Q: What surface of the target, the enterobacterial phosphocarrier protein NPr, does this antibody Fv cover? Here are the sequences.

NPr: MKTHEVIIRSEEGLHARPAADFVDKSISFTSKITLEKDGEIFNAKSITSVLSMGACKNDKIIIMADGADEAFAIADLTSLLNAVE

Starting Fv: VH: DVQLQESGPSLVKPSQTLSLTCSVTGDAALFLYWSWIRKFPGNRLEYMGYVSLFGSTYYNPSLKSRISITRDTSKNQYYLDLNSVTTEDTATYYCANRYLQYWGQGTLVTVSA VL: DIVLTQSPATLSVTPGNSVSLSCRASQSVEYHLHWYQQKSHESPRLLIKYIEVRESGIPSRFRGRGRGTRFRLSINSVETEDFGMYFCQQEYNDRITFGGGTKLEIK

Backbone model:
Amino acid sequence: MKTHEVIIRSEEGLHARPAADFVDKSISFTSKITLEKDGEIFNAKSITSVLSMGACKNDKIIIMADGADEAFAIADLTSLLNAVE
Amino acid sequence: DVQLQESGPSLVKPSQTLSLTCSVTGDAALFLYWSWIRKFPGNRLEYMGYVSLFGSTYYNPSLKSRISITRDTSKNQYYLDLNSVTTEDTATYYCANRYLQYWGQGTLVTVSA
Amino acid sequence: DIVLTQSPATLSVTPGNSVSLSCRASQSVEYHLHWYQQKSHESPRLLIKYIEVRESGIPSRFRGRGRGTRFRLSINSVETEDFGMYFCQQEYNDRITFGGGTKLEIK
């Protein structure tokens, strides 16, 4: 299992299009991928779960990945969240 | 479990619009983006673009004003329109998810006068 | 566009022998390099993602490696079911491109 803390940079937060991009990328990995915000756990592969997290710009979240492609999942998802539109 | 199938005409005349449908069955909610790819004679593959469940699109700049990718989420169908075709558009056309893990069977479209 | 150059164009091998296929990128694609197999009359099938990670159900005789702009796909002890086309693909940017392919055929 690998984990990484990231700060949300999107002006929209992790909603709408940023959330759709993130969830779609998460689904592409074999690893189990979860998010933690304020001690609460969310399913990165579920659009409804990610939207319910309510992450806004400057919120800190932890990405957790466990599986054969966990290192690439962390790298790719971190890069996706660090990209500014 | 997701299955994709391309359908449409196998022969299109030059200057016409090539129109194809991708039908998605199974757990279609697994993916939020759907892509079109084509394979030319001689085995060259070209990524054409995608559409998202929310209507966002990306188009390969080489196709820019000629391509349109749309969706009907109520039918789980995704559409490719390629305008003003020439014989150089003869290819096997595939639909796939955005990250190219699931592919349809492909459909050969010949552009010939 | 990032150009992927595959070599050789055709590779003839006797089943049981091992082969290595080359893919070279015109600029660094970091870890965003993937390998596909396409057999006659079939759709492309993802074999290896992110240079070295085998997709589910892919036999361990398929291995990927690479660094920078140079990548290789190895097939140890080729089986008759392995013959077909092999493509590398990059998604480092939104301009997804594929290599020209290597045809693996029986010697």

A: A largely helical face. VH lies along the helix running from NPr Arg17 to Ser28, while VL covers Phe72, Ala75 and Asp76 on another helix, plus nearby loops. Binder residues are marked VH or VL and numbered sequentially along each chain; unmarked ones belong to NPr. All structures and outcomes here are predictions, not measurements, and real binding may differ.

Q: Take valine in place of VH Phe31 and aspartate in place of VH Ser56. Is that affinity-enhancing, affinity-reducing or neutral?

A: Affinity-enhancing, as predicted. VH Ser56 only grazes NPr Arg17, whereas aspartate forms a salt bridge with it, and VH Phe54 gains contact with Ala16 and Arg17. The valine gives up the old ring's contact with Ile27. Charge pairing plausibly helps, though the replacements are not separated. This mutant becomes the parent, the best design so far.

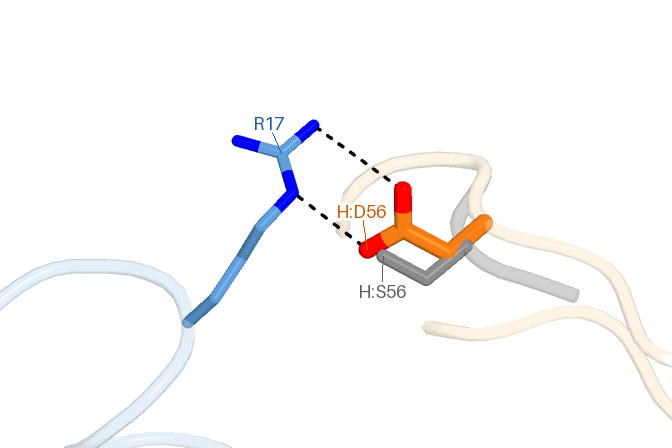
Aspartate in place of VH Ser56 beside NPr Arg17, with the old side chain gray, the new one orange and the target blue. The close-ups each come from a single predicted structure, whose polar contacts are dashed; the text follows the consensus of the predictions, so the two can differ.

Q: Alanine in place of VH Phe54, tyrosine in place of VH Asp56: keep or toss?

A: Toss; predicted binding worsens. Alanine is too short to cover NPr Ala16, Arg17 and Ala20 as the ring does. Tyrosine still rests against Arg17 but has no charge for a salt bridge. Either loss could matter.

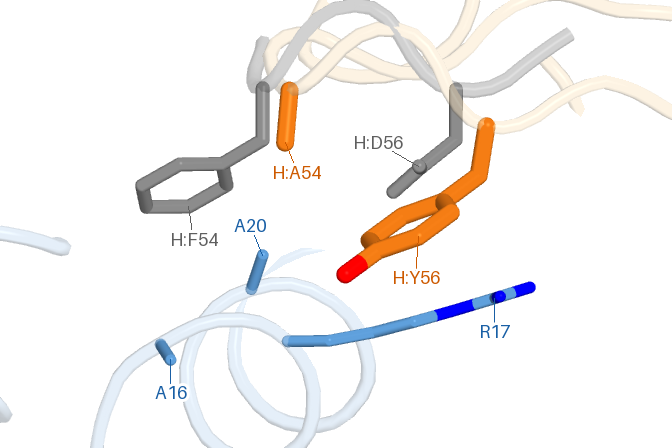
Alanine in place of VH Phe54 and tyrosine in place of VH Asp56, with NPr Ala16, Arg17 and Ala20.

Q: True or false: tryptophan in place of VH Leu53, with arginine in place of VH Phe54, weakens binding.

A: True, it is predicted to be weaker. Tryptophan reaches NPr Ala20 and Ile47, where leucine makes no lasting contact. Arginine, however, keeps only Ala16 of the ring's partners, and its positive charge may sit poorly near Arg17.

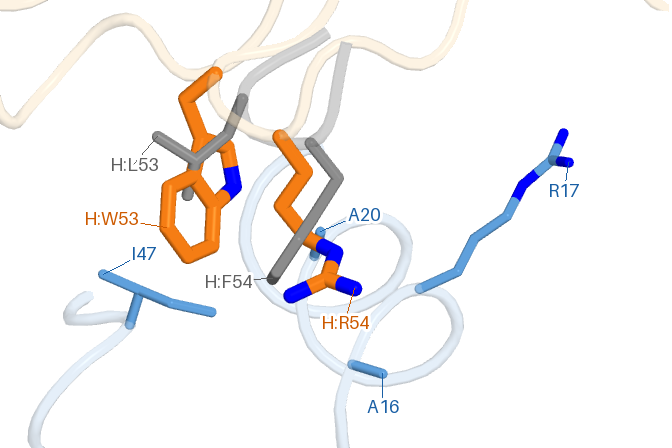
Arginine in place of VH Phe54 and tryptophan in place of VH Leu53, with NPr Ala16, Arg17, Ala20 and Ile47.

Q: Do glutamine in place of VH Leu53 and glutamate in place of VH Asp56 make a better or a worse binder?

A: A worse one, by prediction. Glutamine, like leucine, stays off NPr, and glutamate preserves the salt bridge to Arg17. VH Phe54 loses a backbone hydrogen bond to Arg17, perhaps because the longer acid shifts the loop, but the contacts offer no firm explanation.

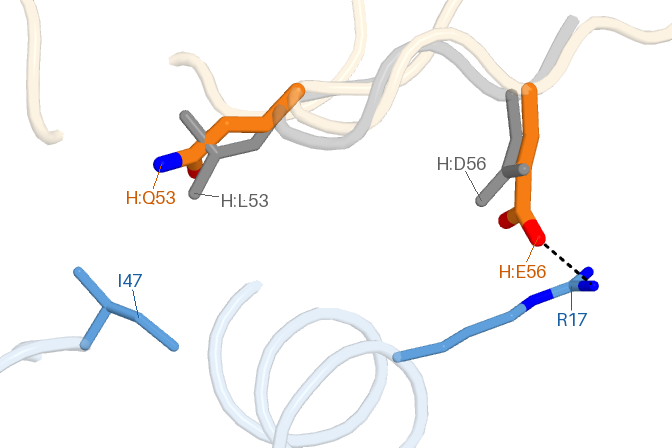
Glutamate in place of VH Asp56 and glutamine in place of VH Leu53, with NPr Arg17 and Ile47.

Q: With leucine in place of VH Ala28 and serine in place of VH Tyr33, does the Fv bind more or less avidly?

A: More avidly, the modelling suggests. Leucine reaches NPr Ile27, a hydrophobic partner that alanine misses. VH Tyr33 merely leans on Asp24, while serine makes hydrogen bonds to it, one involving backbone. Both seem good chemical matches, although VH Leu32 slips off Val23 and Asp24. This is the new parent.

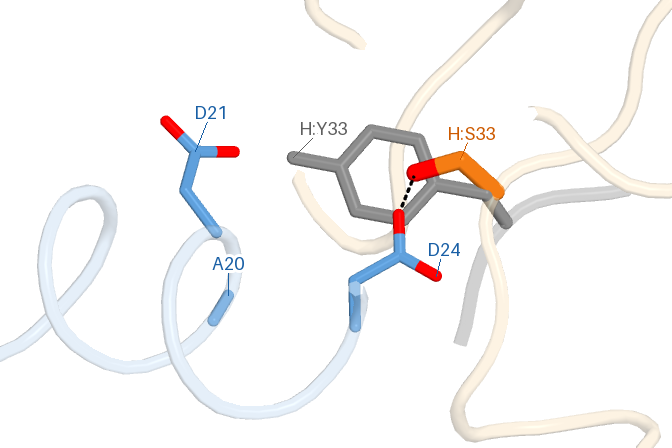
Serine in place of VH Tyr33, with NPr Ala20, Asp21 and Asp24.

Q: Should tyrosine in place of VH Trp34, with lysine in place of VH Ser52, keep, gain or lose binding?

A: It is expected to gain. VH Ser52 has no stable partner, but lysine is long enough to form a salt bridge with NPr Asp21. VH Val31 also moves from Ile27 to Val23. Neither aromatic residue at VH 34 engages NPr, so the charge pair is the likelier cause. Both replacements pass into the parent.

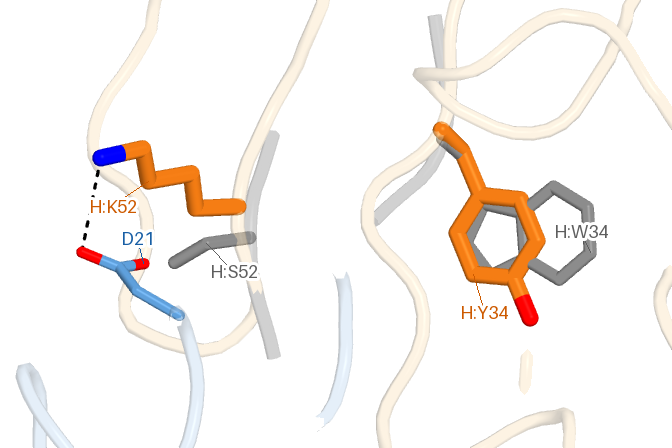
Lysine in place of VH Ser52 and tyrosine in place of VH Trp34, with NPr Asp21.

Q: How would you categorise glutamate in place of VH Phe54 with asparagine in place of VL Lys49?

A: As strongly affinity-reducing in the prediction. Glutamate touches NPr Arg17 without a salt bridge and abandons Ala16 and Ala20. VL Lys49, a framework residue, hydrogen-bonds to Thr30 and pairs with Asp69; the shorter, neutral asparagine only brushes Ser28. Both chains lose contacts at once, which may explain the size of the drop.

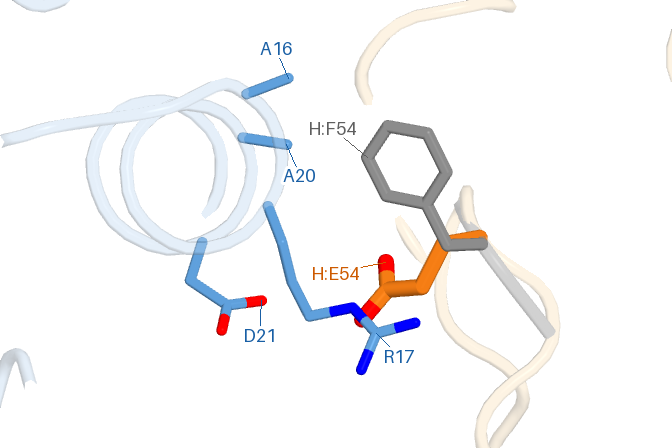
Glutamate in place of VH Phe54, with NPr Ala16, Arg17, Ala20 and Asp21.

Q: Keep or toss tryptophan in place of VH Asp56 with arginine in place of VL Tyr31?

A: Toss, as computed binding declines. Tryptophan lies against NPr Arg17 but forfeits the salt bridge. Arginine turns the tyrosine's hydrogen bond with Asp76 into a salt bridge and retains Phe72, yet loses the packing against Ala75 and Asp76. A new charge pair does not guarantee a net gain.

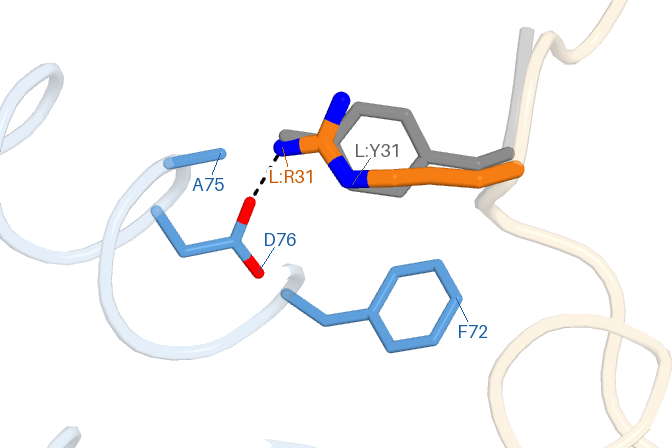
Arginine in place of VL Tyr31, with NPr Phe72, Ala75 and Asp76.

Q: Threonine in place of VH Asp56, with isoleucine in place of VL Tyr50, weakens binding: true or false?

A: True, according to the prediction. Threonine scarcely reaches NPr Arg17, so the salt bridge goes. Isoleucine preserves the hydrophobic contact with Phe29 and Phe72, but lacks a hydroxyl for the hydrogen bonds to Lys25 and Asp76. The blame cannot be divided between them.

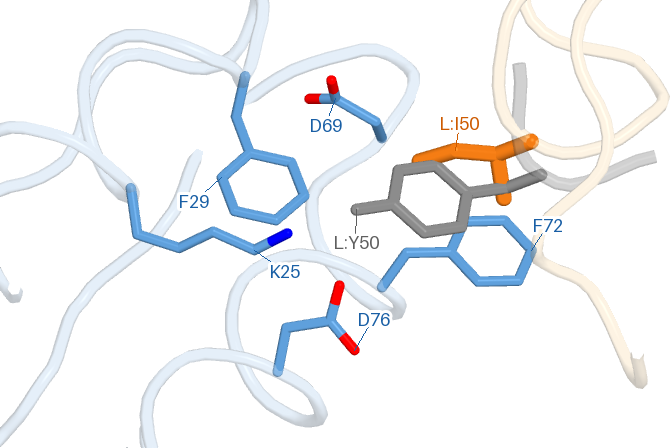
Isoleucine in place of VL Tyr50, with NPr Lys25, Phe29, Phe72 and Asp76.

Q: Is the binder better or worse with leucine in place of VH Phe54 and histidine in place of VL Tyr31?

A: Neither; predicted binding stays comparable. Leucine holds NPr Arg17 but not the two alanines. Histidine loses Ala75, yet still sits against Phe72 and hydrogen-bonds to Asp76. Each keeps some of the original chemistry, which apparently suffices. The parent stays.

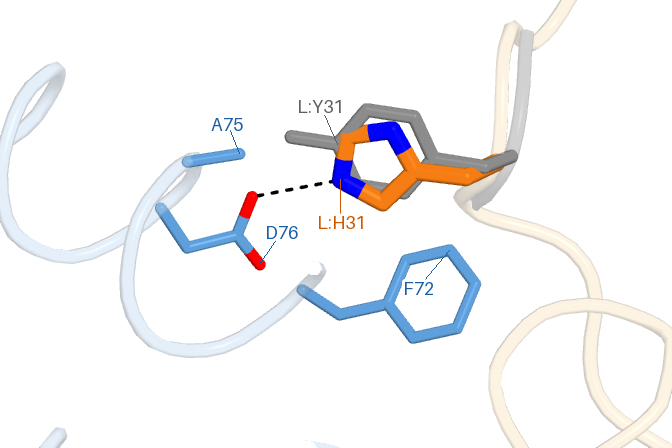
Histidine in place of VL Tyr31, with NPr Phe72, Ala75 and Asp76.

Q: And leucine in place of VH Phe54 with glutamine in place of VL Tyr50: more or less avid?

A: Apparently neither; modelled binding looks about the same. Leucine again touches only NPr Arg17. Glutamine retains Phe72 but loses Phe29 and both hydrogen bonds, while VL Lys49 gains one to the Ser28 backbone. The tyrosine's hydrogen bonds therefore seem dispensable here. The parent is unchanged.

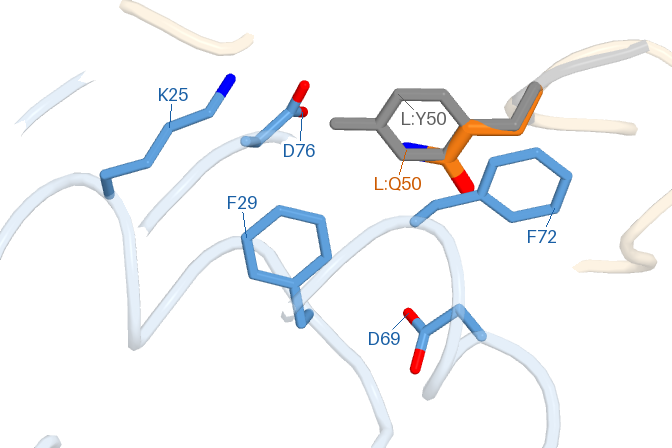
Glutamine in place of VL Tyr50, with NPr Lys25, Phe29, Phe72 and Asp76.

Q: Would isoleucine in place of VL Lys49 and tryptophan in place of VL Tyr50 keep, gain or lose binding?

A: The prediction is a loss. Isoleucine still touches NPr Asp69, but can neither pair with its charge nor hydrogen-bond to Thr30. Tryptophan covers Phe29 and Phe72 without bonding to Lys25 or Asp76. Since the previous mutant tolerates losing those last two bonds, the missing lysine or the added bulk is more suspect.

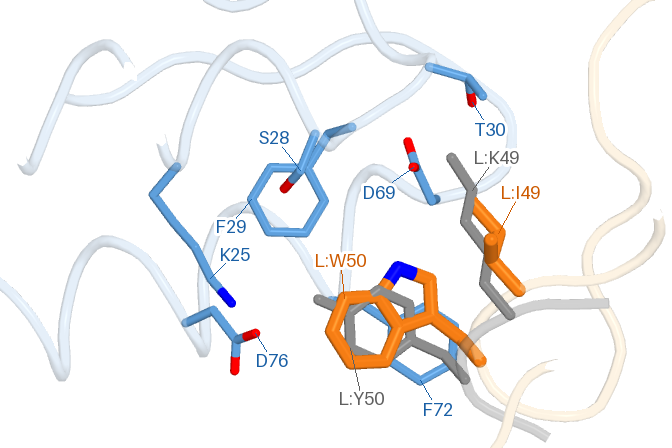
Tryptophan in place of VL Tyr50 and isoleucine in place of VL Lys49, with NPr Phe29, Thr30, Asp69 and Phe72.

Q: Categorise isoleucine in place of VH Leu28 with methionine in place of VH Val31.

A: Affinity-reducing, as computed. Isoleucine loses the leucine's contact with NPr Ile27, and methionine leaves Val23 to graze Ile27. VH Leu32 shifts from Ile27 to Val23, leaving Ile27 poorly covered. All these side chains are hydrophobic, so shape is probably the issue.

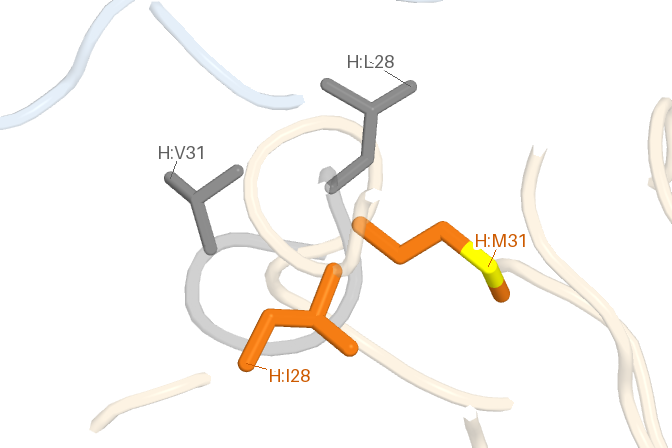
Methionine in place of VH Val31 and isoleucine in place of VH Leu28, with the old binder laid onto the new pose and no NPr residue near enough to draw.

Q: Isoleucine in place of VL Tyr31, glutamine in place of VL Tyr50: keep or toss?

A: Toss; expected binding falls. Both still touch NPr Phe72, and glutamine now hydrogen-bonds to Asp76, but isoleucine loses Ala75 and Asp76, and glutamine loses Lys25 and Phe29. The same glutamine is tolerated earlier, which points to the isoleucine or to removing both rings together.

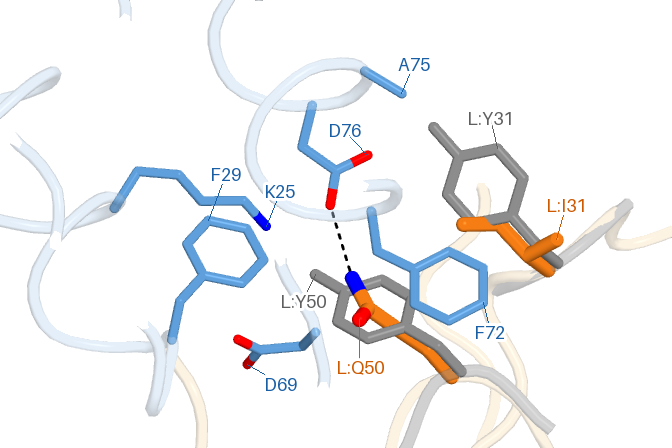
Glutamine in place of VL Tyr50 and isoleucine in place of VL Tyr31, with NPr Phe29, Phe72, Ala75 and Asp76.

Q: True or false: proline in place of VH Tyr99, with glutamate in place of VL Tyr50, makes a weaker binder.

A: True, and predicted to be far weaker. VH Tyr99 spans NPr Asp24, Lys25 and Ser28; proline keeps only Ser28 and may distort the loop. Glutamate retains Phe29 and Phe72 but loses both hydrogen bonds and brings negative charge close to Asp69, probably repelling it. VH Leu28 and VH Val31 also lose their hydrophobic partners.

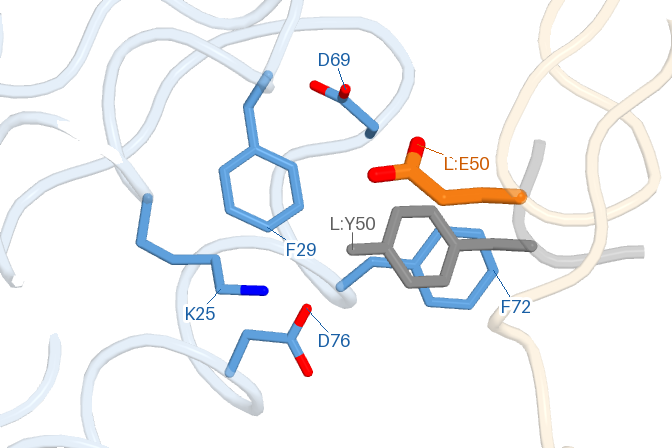
Glutamate in place of VL Tyr50, with NPr Lys25, Phe29, Asp69, Phe72 and Asp76.

Q: Do methionine in place of VH Phe54 and arginine in place of VH Gln101 give a better or a worse binder?

A: Worse, the prediction says. Methionine touches only NPr Arg17, like the tolerated leucine. Arginine gives up the glutamine's packing and backbone hydrogen bond at Ser28, bonding to the Ile27 backbone instead. That makes arginine the likelier cause, though it is not tested alone.

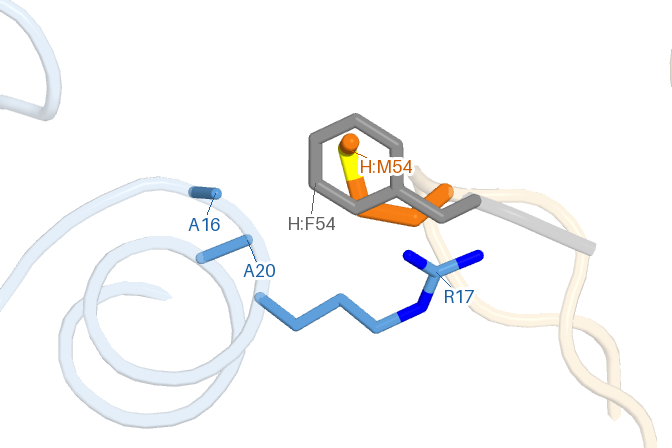
Methionine in place of VH Phe54, with NPr Ala16, Arg17 and Ala20.

Q: Which design comes out best overall?

A: The parent carrying VH Leu28, Val31, Ser33, Tyr34, Lys52 and Asp56, with VL unchanged. It is predicted to bind far better than the starting Fv, with a confidently modelled interface.

Final Fv: VH: DVQLQESGPSLVKPSQTLSLTCSVTGDLALVLSYSWIRKFPGNRLEYMGYVKLFGDTYYNPSLKSRISITRDTSKNQYYLDLNSVTTEDTATYYCANRYLQYWGQGTLVTVSA VL: DIVLTQSPATLSVTPGNSVSLSCRASQSVEYHLHWYQQKSHESPRLLIKYIEVRESGIPSRFRGRGRGTRFRLSINSVETEDFGMYFCQQEYNDRITFGGGTKLEIK

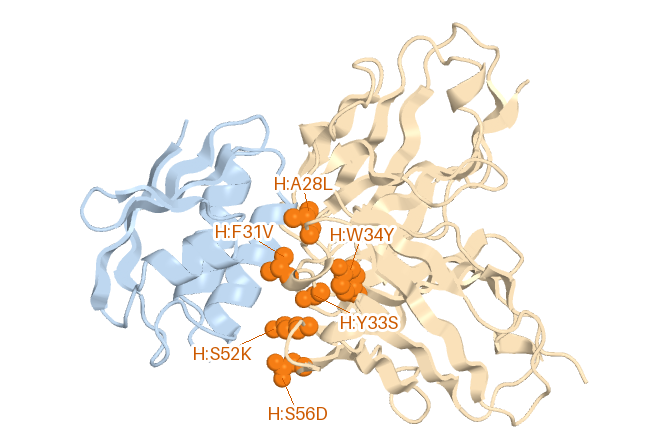
The whole final complex, with NPr pale blue, the Fv pale orange and side chains that differ from the start as orange spheres.

Q: What does NPr want from a binder?

A: The predictions favor matched charges: aspartate at VH 56 for NPr Arg17, lysine at VH 52 for Asp21 and lysine at VL 49 for Asp69. They favor well-fitting aliphatic residues at VH 28, 31 and 32 over Val23 and Ile27, serine at VH 33 for Asp24, and VH Tyr99 and VH Gln101 around Ser28. VH 54 suits phenylalanine or leucine against Arg17. Around Phe72 and Asp76, tyrosines at VL 31 and VL 50 work well, with histidine tolerated at the first or glutamine at the second.

They disfavor mutants with a tiny or charged residue at VH 54, a substitute for VH Asp56 or VL Lys49, proline at VH 99, or an acid at VL 50 near Asp69. Because the replacements come in pairs, each single-position preference remains an inference.